The starting design is a helical minibinder of 71 residues, and its target is a DUF4488 domain-containing protein from Bacteroidales, possibly a single domain of it.

Target sequence: MKKKLFSLLCLLCLVGQVCAQETLHKSTTLIGIWNQMRPYRLDSTRVVWMPTGNFKIYNIDRTFLLLINDGKGTCAITAYGTYDGRTPGEFTEKLEFHAYSKALNSGNSTSKLRYALQNDSIMQLEYYNSDIKKWVPELWKRVTPLHVRRQ

Starting binder sequence: MSIKEKMRKEIPKMNKEEIIEFLFENIEEIARSDDAMELFFDLVGKKKLSKSDQIYLSRQLLAVRPFFAKD

A model of the two together, with the target as the first chain:
Amino acid sequence: MKKKLFSLLCLLCLVGQVCAQETLHKSTTLIGIWNQMRPYRLDSTRVVWMPTGNFKIYNIDRTFLLLINDGKGTCAITAYGTYDGRTPGEFTEKLEFHAYSKALNSGNSTSKLRYALQNDSIMQLEYYNSDIKKWVPELWKRVTPLHVRRQ
Amino acid sequence: MSIKEKMRKEIPKMNKEEIIEFLFENIEEIARSDDAMELFFDLVGKKKLSKSDQIYLSRQLLAVRPFFAKD
Repeated sequence: MKKKLFSLLCLLCLVGQVCAQETLHKSTTLIGIWNQMRPYRLDSTRVVWMPTGNFKIYNIDRTFLLLINDGKGTCAITAYGTYDGRTPGEFTEKLEFHAYSKALNSGNSTSKLRYALQNDSIMQLEYYNSDIKKWVPELWKRVTPLHVRRQ
Repeated sequence: MSIKEKMRKEIPKMNKEEIIEFLFENIEEIARSDDAMELFFDLVGKKKLSKSDQIYLSRQLLAVRPFFAKD
């Protein structure tokens, strides 16, 4: 009993380490805090990309969350779940909580996603809508640590 | 007519493409309050739209929710 249990535990630990290493490697550039960007028209000839205050956090433990910060005192989690992927630049999200939709909360709300980094700071994130058979694009900017400089 | 009354009256009669158009035409009013957001998803959930379509609608609304929020 103990020898078989010990061998099983060692095998489970080894498999867990390989899976964690693979997942961490595939999602290390994804890990972080991201602010969604949207185009904002200044006038008839100028468009700038602006942060929206809709944040997505991809955590190292393979969880994600969405939160809003409206700049007026509201900061709230609007959704969360898990993500997983074995292919570079591709992954799935399983939504486990949605603040507004009972239907999306009922389980099995899974999305297929892909991403490309323009650099460490800009991500083009796409999710596949199987009903229209199109990848729907989103643009996200990485939130970086504040650097305070002396005057 | 309030956006909640408009949604209750109109969304049950709409197909998928009409709901998407309705969302974009009214996105600011829907995104202003948690109550309007919840009602929109409740009505859409009854329409037998796929989870993929409902996720699409969710991503459009959440992207603008902080911008238009009034609560």

All structures and changes in binding described here are computed, with nothing measured at the bench.

The binder lays its fourth helix across the target's strands and nearby loops. At the start of that helix, binder Ser50, Ser52 and Asp53 make hydrogen bonds to the target's Asn129 to Asp131 stretch. At the far end, binder Pro66 nestles among target Thr52, Gly53, Asn54, Ile68 and Asp70. Alongside, residues of the binder's third helix gather around target Tyr100. Each round tests a substitution against the baseline, the best design so far.

## Round 1: Ile55Thr

Binder Ile55, in the fourth helix, rests against target Leu104. What happens when it becomes the smaller, more polar threonine?

Prediction: The modelled interaction gets much weaker, and Ile55 stays. The binder can no longer be placed reliably, so there are no new contacts to read. Threonine probably offers too little nonpolar surface to cover the leucine.

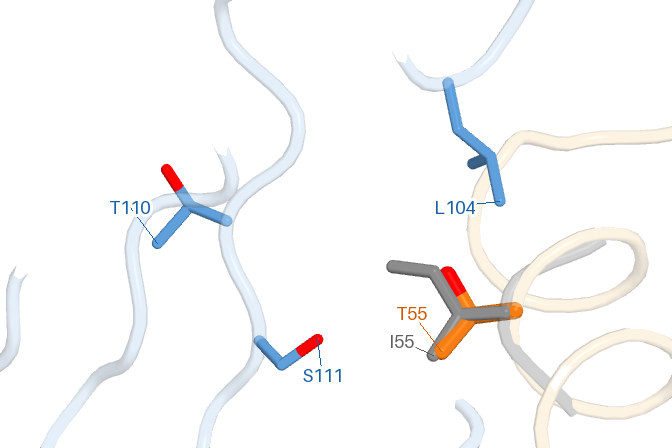
Ile55Thr, with the old side chain in gray, the new one in orange, and target Leu104, Thr110 and Ser111 in blue. Only one of the repeated predictions is pictured each time, with dashes for its possible hydrogen bonds; some don't hold up in repeat predictions, and the text doesn't count them.

## Round 2: Arg65Tyr

Late in the same helix, binder Arg65 forms a hydrogen bond with target Tyr100. How does a tyrosine fare in its place?

Prediction: This substitution is computed to be highly unfavorable and is dropped. No dependable arrangement of the complex emerges. A rigid ring may be unable to reproduce the reach and hydrogen bonding of arginine.

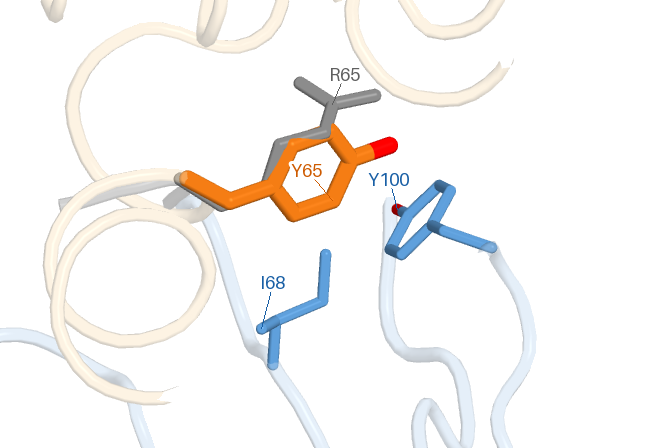
Arg65Tyr, with the variant laid onto the earlier design's pose, near target Ile68 and Tyr100.

## Round 3: Phe67Leu

Binder Phe67 ends the fourth helix and has no consistent contact with the target. Does changing it to leucine matter?

Prediction: The modelled interaction gets stronger, and Phe67Leu joins the baseline. Leu67 now lies against target Thr52, while binder Pro66 loses touch with target Asp70. The smaller, branched side chain probably fits this edge of the site more easily than the ring.

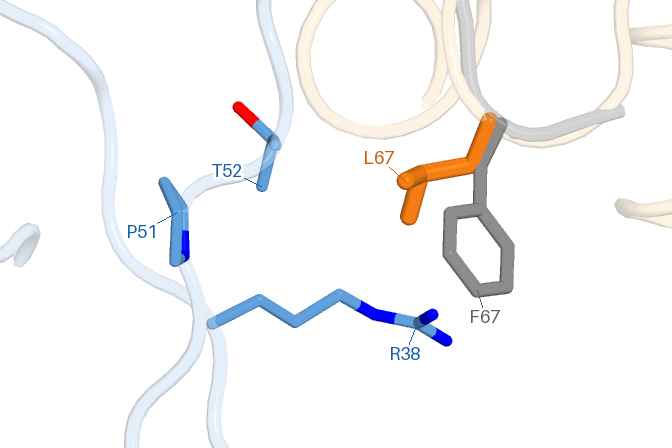
Phe67Leu beside target Arg38, Pro51 and Thr52.

## Round 4: Phe41Asn

From the third helix, binder Phe41 presses against target His98, Tyr100 and Ser101. What follows if asparagine's small amide replaces the ring?

Prediction: The change is computed to be strongly unfavorable, so Phe41 remains. Asn41 still touches Tyr100 and Ser101 and adds a hydrogen bond to the Tyr100 backbone, but misses His98. Binder Arg65 loses its bond to Tyr100, binder Leu67 leaves target Thr52, and binder Lys51 switches its backbone partner from target Gly107 to Ala103. A new hydrogen bond apparently cannot repay the loss of nonpolar bulk.

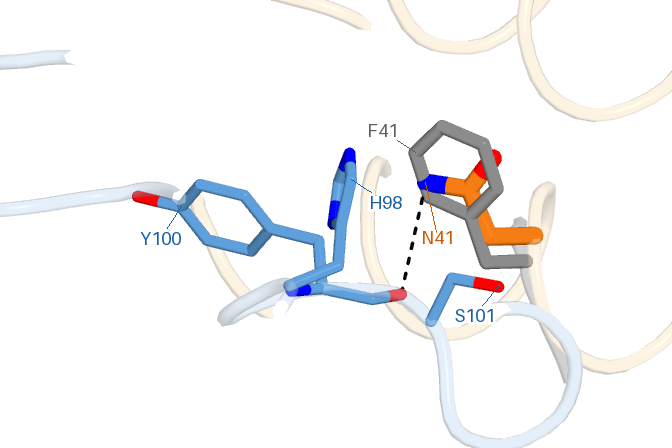
Phe41Asn with target His98, Tyr100 and Ser101.

## Round 5: Asp71Pro

Asp71, in the loop at the binder's C-terminus, only grazes target Lys72. What does an uncharged, rigid proline do here?

Prediction: Computed binding is about the same, and the baseline keeps Asp71. Pro71 brushes target Lys72 and Thr74, while binder Arg65 and Pro66 pick up contacts with target Ile68 and Asp70, respectively. Extra contacts evidently need not add up to a predicted gain.

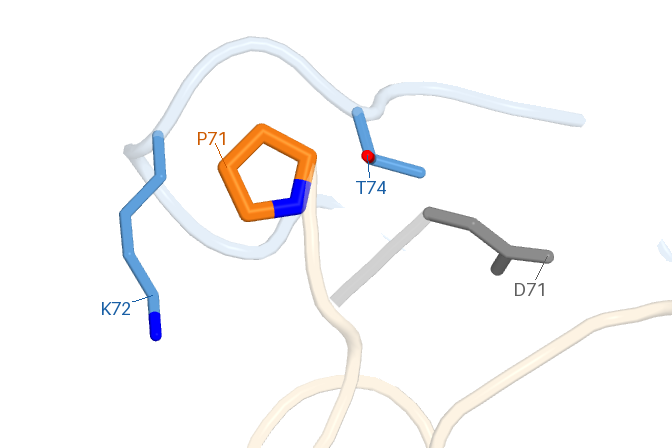
Asp71Pro, with the old binder laid onto the new pose, near target Lys72 and Thr74.

## Round 6: Phe41Leu

Binder Phe41 still covers target His98, Tyr100 and Ser101. How does leucine, nonpolar but not aromatic, compare?

Prediction: The modelled interaction is essentially unchanged, and the substitution is not adopted. Leu41 touches Tyr100 and Ser101 but not His98. Binder Ser52 and Pro66 gain packing against target Asn129 and Asp70, respectively, and binder Lys51 loses its bond to target Gly107. Since leucine and asparagine both give up His98, polarity is the likelier cause of asparagine's result.

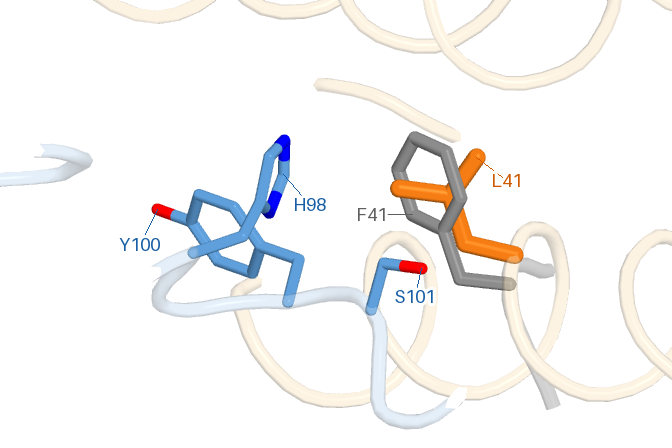
Phe41Leu alongside target His98, Tyr100 and Ser101.

## Round 7: Tyr56Phe

Binder Tyr56, in the fourth helix, sits against target Tyr127 and Val136. What comes of removing its hydroxyl to leave phenylalanine?

Prediction: The substitution is computed to be favorable and is carried forward with Phe67Leu. Phe56 keeps the Val136 contact and gives up Tyr127, while binder Pro66 regains target Asp70. A plain ring may suit the nonpolar valine better, though the contacts alone do not settle the reason.

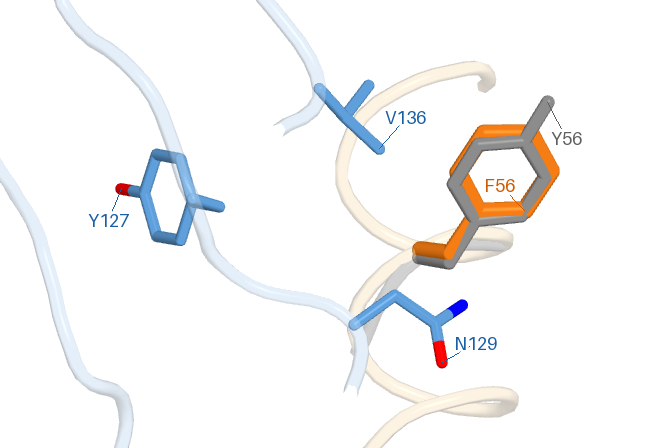
Tyr56Phe near target Tyr127, Asn129 and Val136.

## Round 8: Asp71Asn

In this baseline, the binder's terminal Asp71 has no regular partner on the target. Does asparagine, similar in shape but neutral, make a difference?

Prediction: Modelled binding holds level, and the baseline stands. Asn71 finds no partner either. Together with the proline result, this suggests that the terminal side chain contributes little.

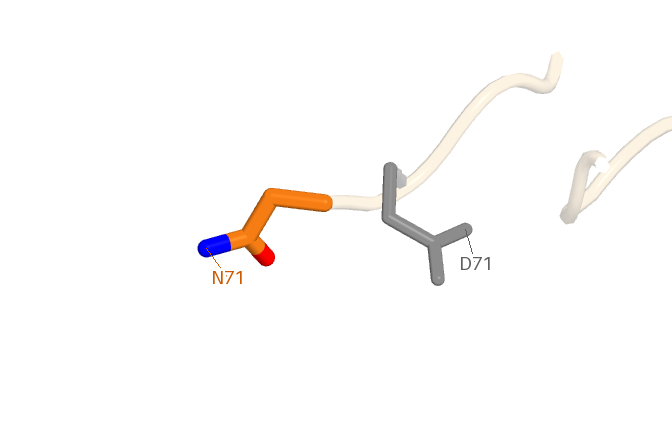
Asp71Asn, with no target residue close enough to be drawn.

## Round 9: Glu38Leu

Binder Glu38, in the third helix, now makes only glancing contact with target Tyr100. What if nonpolar leucine takes its place beside that ring?

Prediction: A much weaker interaction is computed, and Glu38 is retained. The variant has no trustworthy placement on the target. So light a contact does not explain so large an effect; perhaps this position needs a polar side chain facing water.

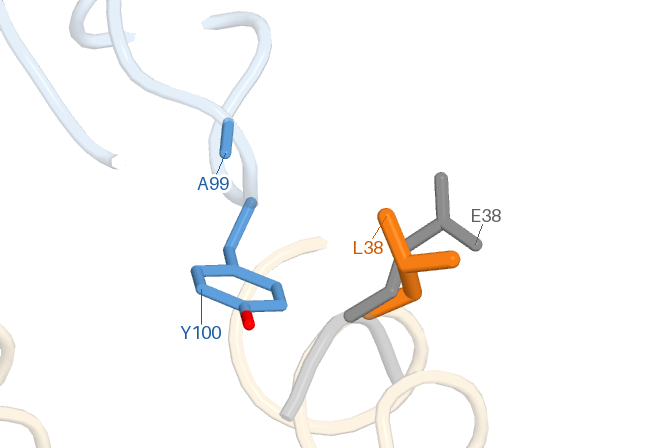
Glu38Leu next to target Ala99 and Tyr100.

## Round 10: Leu62Asn

Binder Leu62 reaches from the fourth helix to target Thr78 and Tyr100. How does the site respond to asparagine, similar in size but polar?

Prediction: It is computed to be very unfavorable, leaving Leu62 in place. The binder's position becomes uncertain. A likely reason is that an amide must shed water to occupy this spot and finds too little hydrogen bonding in return.

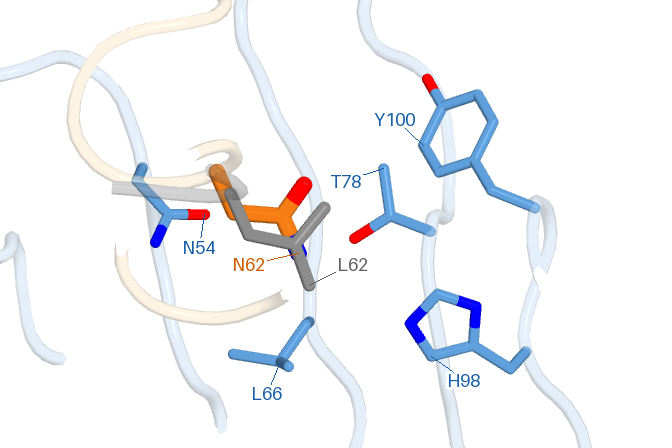
Leu62Asn among target Asn54, Leu66, Thr78, His98 and Tyr100.

## Round 11: Gln54Met

Binder Gln54, early in the fourth helix, leans on target Leu104. What is the effect of a more hydrophobic methionine?

Prediction: The modelled interaction gets far weaker, and the substitution is set aside. Met54 still meets Leu104, but neighboring binder Asp53 loses its hydrogen bond to target Asn129. Glutamine may help position this end of the helix, although that lost bond may not account for the whole effect.

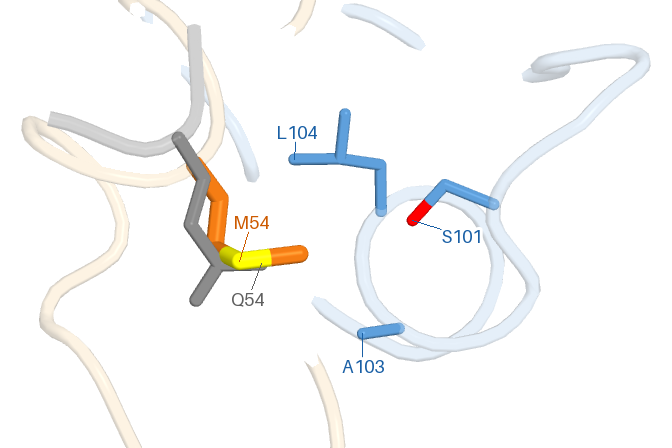
Gln54Met with target Ser101, Ala103 and Leu104.

## Round 12: Phe24Glu

Binder Phe24 belongs to the second helix and makes no lasting target contact. What happens when charged glutamate replaces it?

Prediction: The computed effect is neutral, and Phe24 stays. Glu24 also remains out of steady contact, which probably explains why the interface tolerates such different chemistry.

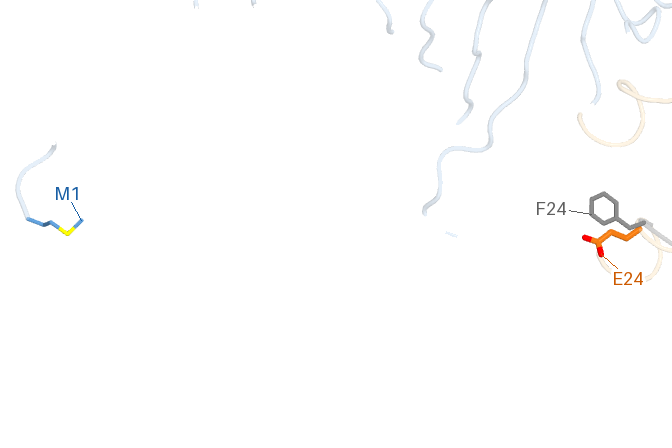
Phe24Glu shown with target Met1.

## Round 13: Lys16Met

Also in the second helix, binder Lys16 just skims target Asp131. Does trading its positive charge for methionine alter the interaction?

Prediction: There is no appreciable change in modelled binding, so the baseline keeps lysine. Met16 has no persistent target contact. The opposite charges were presumably too loosely paired to matter much.

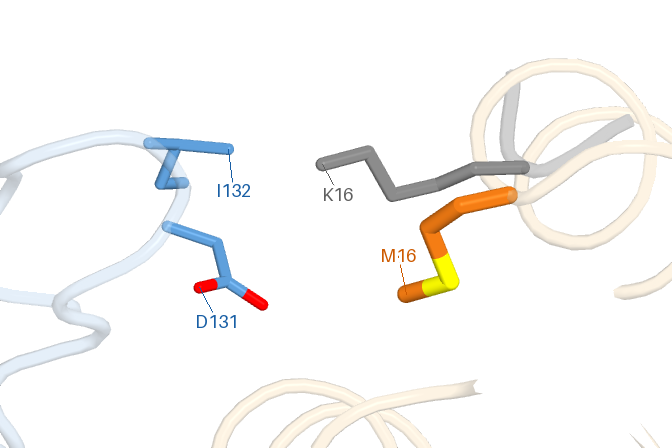
Lys16Met near target Asp131 and Ile132.

## Round 14: Arg65Asn

Binder Arg65 holds its hydrogen bond to target Tyr100. How does asparagine, a shorter side chain that can also form hydrogen bonds, perform?

Prediction: The substitution is computed to be unfavorable by a wide margin and is discarded. Asn65 loses the Tyr100 bond and settles against target Ile68. Binder Pro66 parts from target Gly53, Asn54 and Ile68, while binder Leu67 picks up Gly53. Given the tyrosine result too, arginine's long reach seems important for seating this end of the helix.

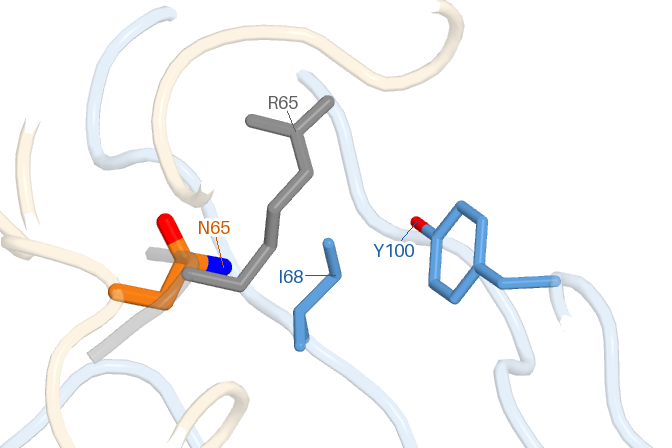
Arg65Asn beside target Ile68 and Tyr100.

## Round 15: Phe41Tyr

The ring of binder Phe41 meets target His98, Tyr100 and Ser101. What does adding tyrosine's hydroxyl do?

Prediction: The modelled interaction gets markedly weaker, and phenylalanine is kept. Tyr41 touches the same residues, but binder Ser52 loses its hydrogen bond to target Asn129, and binder Lys51 gains one to the backbone of target Ala103. The local contacts offer no explanation. With leucine tolerated and asparagine disfavored, the position appears to prefer a wholly nonpolar side chain.

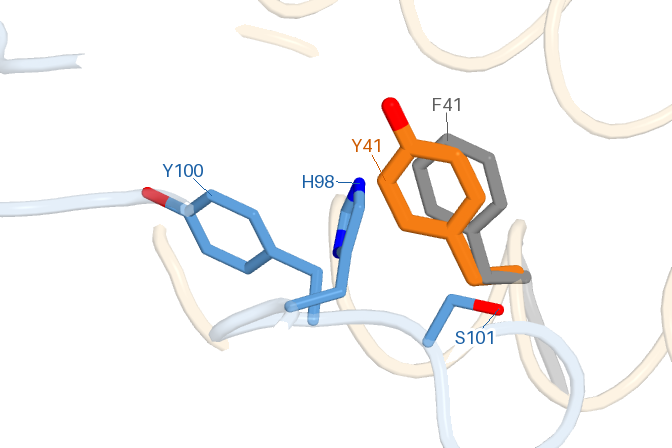
Phe41Tyr next to target His98, Tyr100 and Ser101.

## Round 16: Ser52Ile

Near the start of the fourth helix, binder Ser52 forms hydrogen bonds to target Asn129 and the backbone of target Ser130. How does a bulkier, nonpolar isoleucine fare?

Prediction: This is computed to be unfavorable, and Ser52 remains. Ile52 rests against Asn129 without either bond, and binder Asp53 loses both its bond to Asn129 and its packing against target Asp131. Serine's small size and hydroxyl probably allow the close approach this polar network needs.

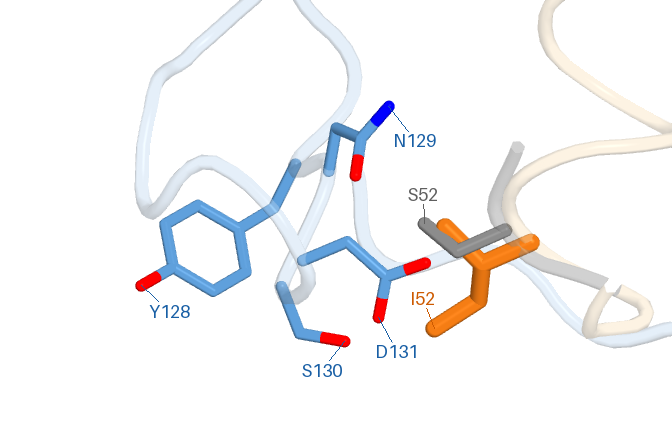
Ser52Ile with target Tyr128, Asn129, Ser130 and Asp131.

## The resulting design

The best design overall carries Phe67Leu and Tyr56Phe. Its modelled interaction is much stronger than that of the starting design, and its interface is predicted with confidence.

Final binder sequence: MSIKEKMRKEIPKMNKEEIIEFLFENIEEIARSDDAMELFFDLVGKKKLSKSDQIFLSRQLLAVRPLFAKD

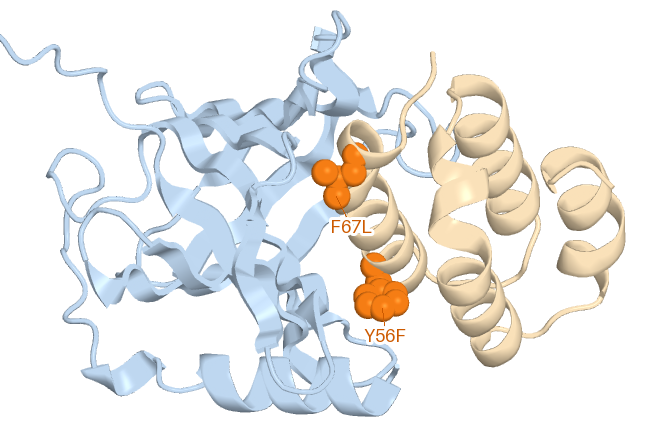
The whole final complex, with the target in pale blue, the binder in pale orange, and the side chains changed by Tyr56Phe and Phe67Leu as orange spheres.

## What this target wants

The predictions favor nonpolar binder side chains around target Tyr100 and Leu104: phenylalanine or leucine at 41, leucine at 62 and isoleucine at 55. They also prefer phenylalanine at binder position 56, against target Val136, and leucine at 67, against target Thr52.

Specific polar residues complete the modelled interface. Binder Arg65 reaches target Tyr100, and binder Ser52 and Asp53 bond to the stretch around target Asn129. Binder Glu38 and Gln54 are also favored over the nonpolar replacements tried, for less clear reasons. Binder positions 16, 24 and 71 appear indifferent to the substitutions tested.

The predictions argue against adding polar groups at binder positions 41, 55 or 62, replacing Arg65 with a short amide or a ring, and assuming that a more hydrophobic side chain will help at 38, 52 or 54.